A surface of small and nonpolar side chains offers few chemical handles, and a binder has to cover it while accommodating the charged and aromatic groups nearby. This was the problem posed by a helical site on a DUF732 domain-containing protein from Vibrio. All structures and binding outcomes described here were computed, and none was measured experimentally.

Target sequence: MKKSVTFRLIALALTLFTGTQAMALTVNPPPTTETFIQQARCGGYAAFLAKEANIPQYQDRMFKHIEQAAMTTLALNPDLTEGEAVVTAASEAARQLGWEQANAFHSGNMQTHQKMIMSQYIEQCS

Starting minibinder, 87 residues: MSEIEKKIQEVYNLIQKKVKEAAEKIDEKLIALLIELGAVLIVLRNSNYLLKDKSDELSEEEKKFYREFNKVLLEEFKKLKEIYKKI

The binder's second helix supplied much of the starting interface, assisted by the first and third. Each mutation was made in the parent sequence, meaning the best binder up to that point.

## Design 1: R45A

The predicted affinity of the R45A variant came out far behind that of the parent sequence. R45, on helix 2, had only grazed target T15, L16, F17 and T18, yet with alanine the binder could not be placed reliably. Such light contacts did not explain the loss.

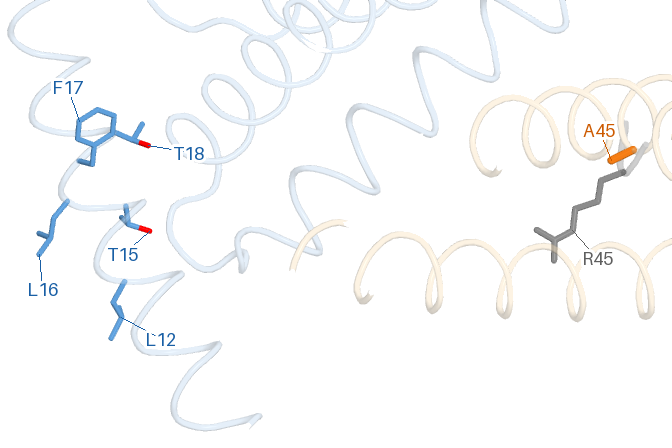
R45A near target T15 to T18, with the old side chain gray, the new one orange and target residues blue. Here and below, any dashes link polar atoms that lie close in one sampled model; some don't hold up in repeat predictions, and the text doesn't count them.

## Design 2: I35L

With I35L, the binder was predicted to hold the target far more loosely. I35, on helix 2, had nestled among target M62, I66, A90, A93 and A94, whereas leucine left the binding arrangement uncertain. These side chains are isomers, so this parent was apparently sensitive to branching.

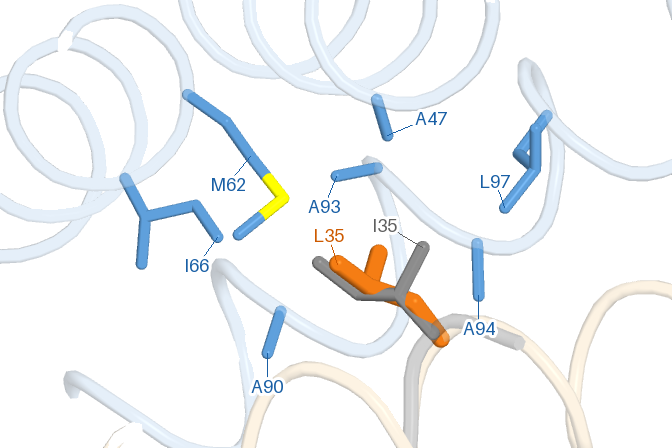
I35L among target M62, I66, A90, A93 and A94.

## Design 3: F65Y

Predicted affinity after F65Y was essentially unchanged. F65, on helix 3, had rested against target F105 and H106, while tyrosine merely brushed F105. The binder shifted and its I15 left target F17, suggesting that these contacts offered little net benefit.

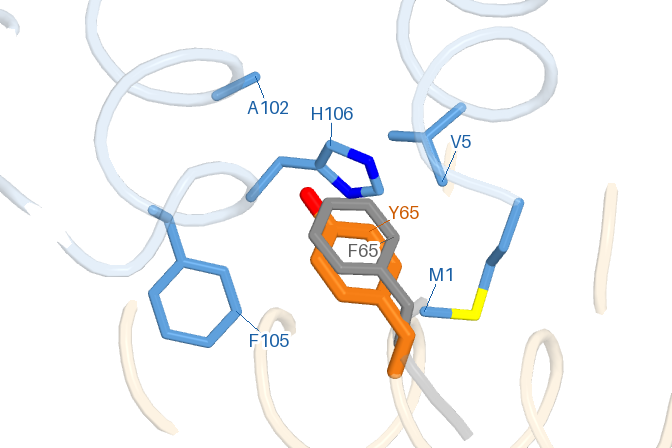
F65Y beside target F105 and H106.

## Design 4: L80Y

Set against the parent sequence, L80Y fell far behind in computed affinity. On helix 3, leucine's faint contact with target K51 became a hydrogen bond from tyrosine. The binder moved: its A23 gained target V86, but its I15 and I35 lost target F17 and A93, respectively. Accommodating the ring may have cost more than the bond repaid.

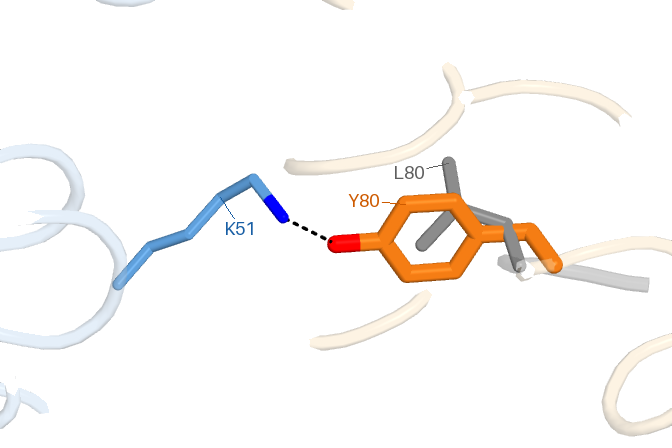
L80Y beside target K51.

## Design 5: R45Y

The binder carrying R45Y was expected to bind far more weakly. Arginine's glancing contacts with target T15 through T18 gave way to an uncertain complex. Since neither alanine nor tyrosine could substitute, arginine's charge or flexible reach may have mattered.

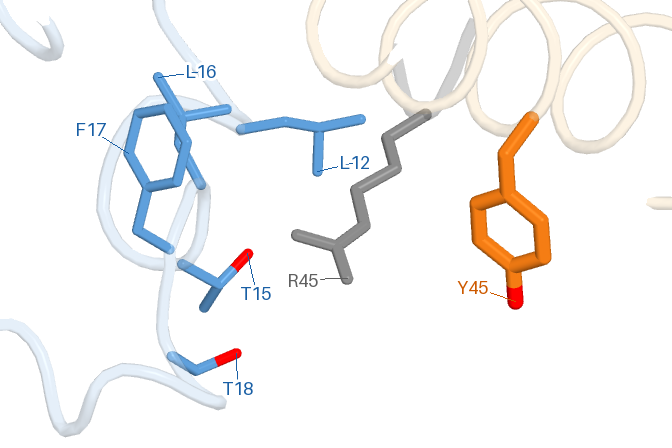
R45Y laid onto the parent's pose, near target T15 to T18.

## Design 6: I35T

Modelled affinity after I35T was greatly reduced, and no dependable binding arrangement emerged. Threonine keeps isoleucine's branching but is smaller and carries a hydroxyl, probably a poor match for the nonpolar patch around target M62 and I66.

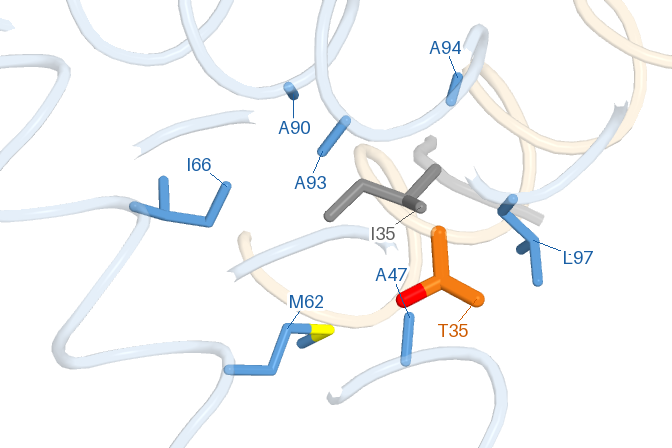
I35T laid onto the parent's pose, among target M62, I66 and A94.

## Design 7: V43N

In predicted affinity, V43N came out ahead of the parent sequence. Valine on helix 2 had lain against target G98, and asparagine kept that contact while adding a hydrogen bond to the glycine's backbone. Glycine leaves its main chain accessible, which plausibly suited the amide. V43N was carried forward.

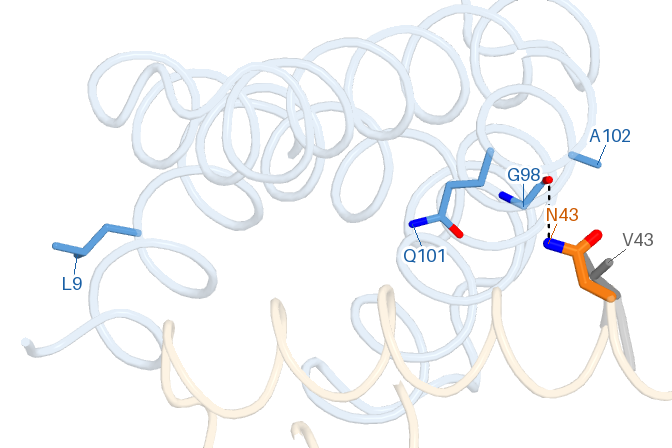
V43N near target G98, Q101 and A102.

## Design 8: I35Y

With I35Y, binding was predicted to be far looser. Isoleucine's patch on the target now included L97, but the tyrosine variant could not be positioned with confidence. A rigid ring with a polar tip probably fitted this patch poorly.

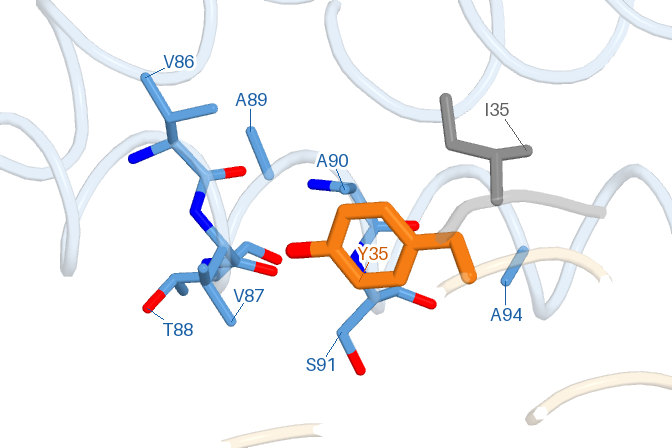
I35Y laid onto the parent's pose, near target V86, A90 and A94.

## Design 9: F65S

Computed affinity after F65S improved. Serine exchanged phenylalanine's packing against target F105 and H106 for a hydrogen bond to H106. Binder Y66 and F69 also settled against H106, although binder V72 lost target F105. Unlike tyrosine, serine may have supplied a hydroxyl while making room for its neighbours. F65S joined the parent sequence.

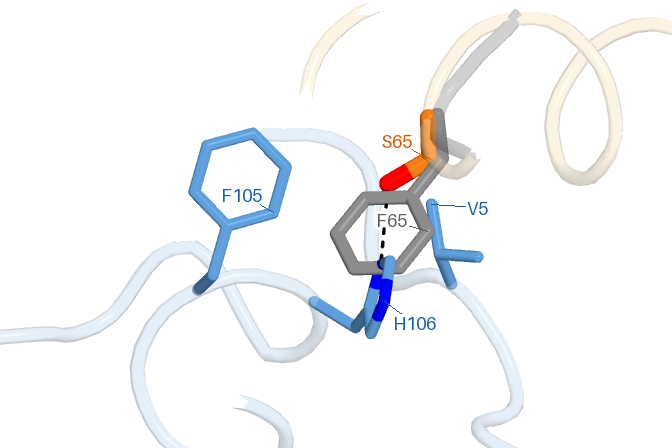
F65S beside target F105 and H106, with the old binder laid onto the new pose.

## Design 10: L50F

The L50F variant came out about even with the parent sequence in predicted affinity. L50, on helix 2, had scarcely reached target R8, and phenylalanine found no lasting partner. The binder shifted and its I35 lost target L97, without evident cost.

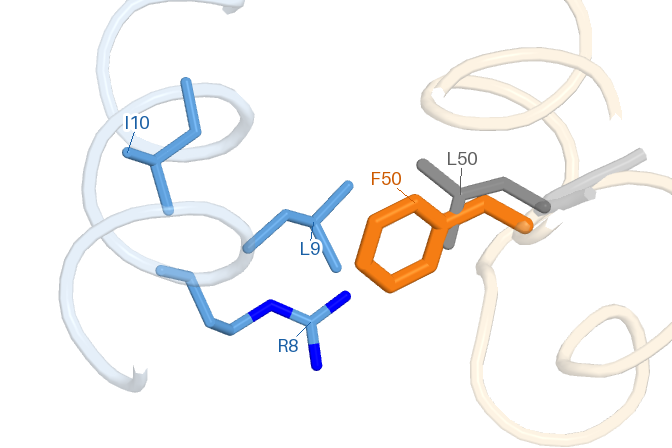
L50F near target R8, L9 and I10.

## Design 11: G38I

With G38I, the binder was expected to bind much like the parent sequence. Glycine on helix 2 had hardly met target A94, whereas isoleucine pressed against both S91 and A94. An accompanying shift of the binder may have offset the added packing.

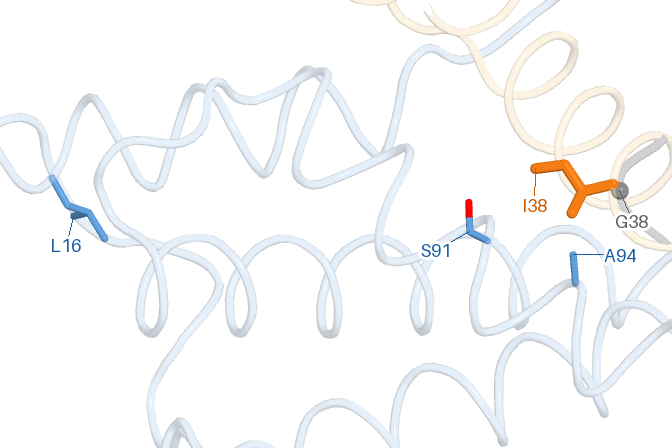
G38I beside target S91 and A94.

## Design 12: I15F

Predicted affinity after I15F improved. I15, on helix 1, no longer had a consistent target contact, and phenylalanine only skimmed target S91 as the binder repositioned. So slight a touch left the gain unexplained. I15F was retained.

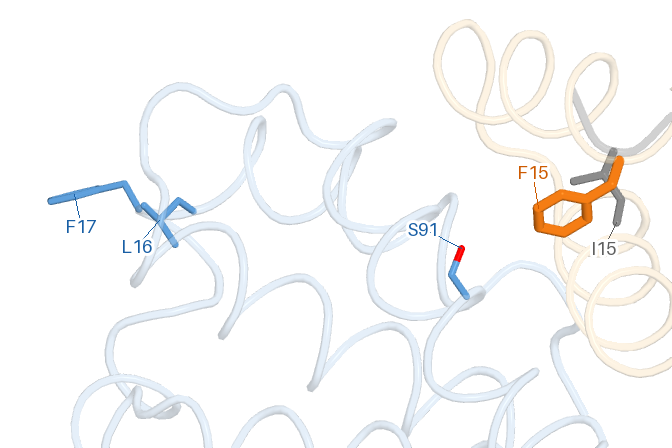
I15F near target L16, F17 and S91.

## Design 13: K18V

The modelled affinity of K18V came out ahead of the parent's. Neither residue at this helix 1 position steadily touched the target, but binder L34 gained packing against target V87 and A90. The benefit was probably indirect, perhaps through an adjustment between the binder's helices. K18V was kept.

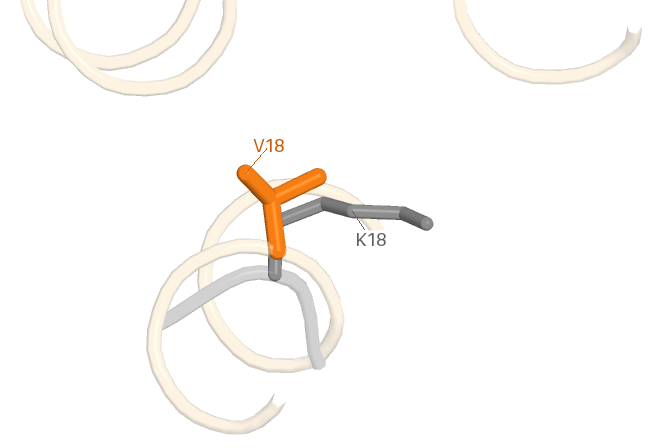
K18V, with no target residue close enough to be drawn.

## Design 14: E36R

The binder bearing E36R was predicted to bind about as tightly as the parent sequence. On helix 2, a salt bridge to target K51 gave way to neighbouring positive charges, while binder F69 gained contact with target Q101. Either that contact compensated, or the bridge had contributed little.

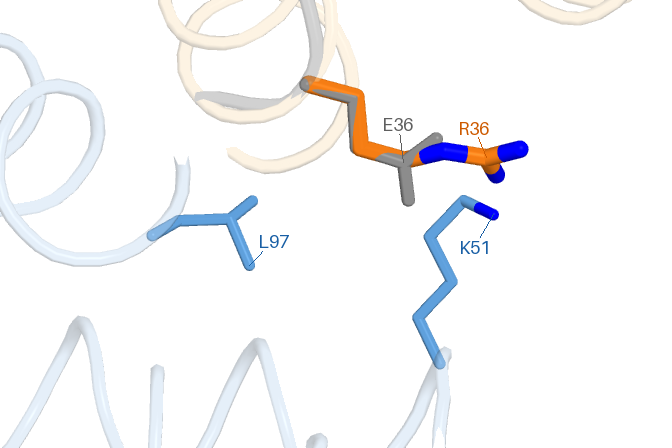
E36R near target K51 and L97.

## Design 15: I35L

Computed affinity after I35L, made in the current parent, was about unchanged. Leucine lost target L97 but kept M62, I66, A90, A93 and A94. The same mutation had been very damaging in the starting binder, so the intervening changes may together have made the interface more tolerant.

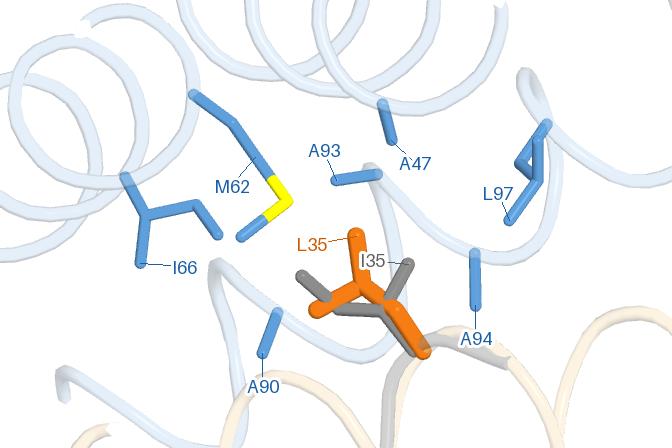
I35L among target M62, I66, A94 and L97.

## Design 16: E68K

Set against the parent sequence, E68K came out roughly level in predicted affinity. Glutamate and lysine on helix 3 both leaned on target F105, suggesting that this contact used their methylene groups and depended little on charge.

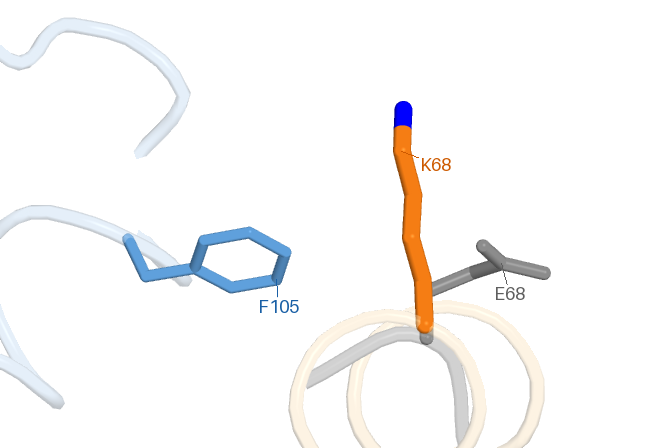
E68K beside target F105.

## Design 17: I35W

With I35W, the binder was predicted to bind more loosely. Tryptophan kept target M62, A94 and L97 and reached A47 and F63, but gave up I66, A90 and A93. Binder A32 also lost target F63. The large ring seemed unable to sit where isoleucine had.

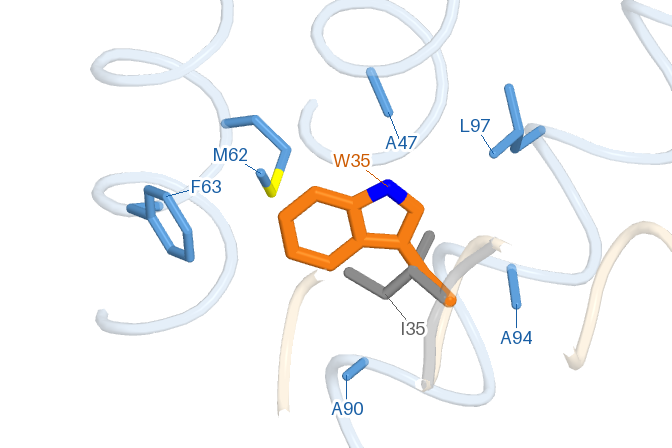
I35W among target A47, M62, F63 and L97, with the old binder laid onto the new pose.

## Design 18: F69Q

Expected affinity after F69Q was much the same. On helix 3, glutamine lost phenylalanine's contact with target A102, stayed against F105 and H106, and formed a hydrogen bond to H106. That bond may have balanced the lost nonpolar packing.

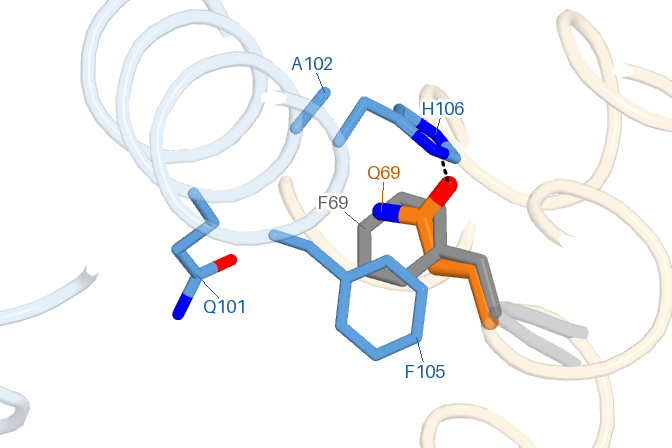
F69Q near target A102, F105 and H106.

## What the target wanted from a binder

The best binder was design 13, which combined I15F, K18V, V43N and F65S. Its predicted binding was far stronger than that of the start, and its interface was modelled with confidence.

Final sequence: MSEIEKKIQEVYNLFQKVVKEAAEKIDEKLIALLIELGAVLINLRNSNYLLKDKSDELSEEEKKSYREFNKVLLEEFKKLKEIYKKI

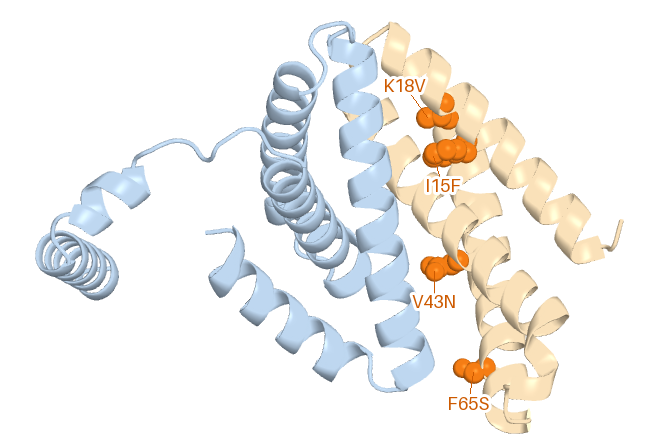
The final complex, with the target pale blue, the binder pale orange and side chains that differ from the start as orange spheres.

The predictions favored a nonpolar core on binder helix 2, centred on a medium-sized aliphatic residue at position 35 facing target M62, I66, L97 and the nearby alanines. Isoleucine was safest, with leucine tolerated only in the later parent. Around it, binder I31 and A32 covered target F63, while binder V19, I26 and L34 together covered target V86 and V87.

Beyond this core, the predictions favored compact hydrogen-bonding residues: binder N43 for the backbone of target G98, and binder S65 for target H106. They also preferred F15, V18 and R45 in the binder, although direct contacts did not explain why. Binder positions 68 and 69, beside target F105, were more permissive, accepting lysine and glutamine, respectively. Binder E36 and E76 both paired with target K51, but the E36 bridge appeared dispensable.

The choices to avoid, on these predictions, were polar or aromatic residues at binder position 35, alanine or tyrosine at 45, and tyrosine at 80. An added contact did not by itself ensure tighter predicted binding, and each had to be weighed against changes across the rest of the interface.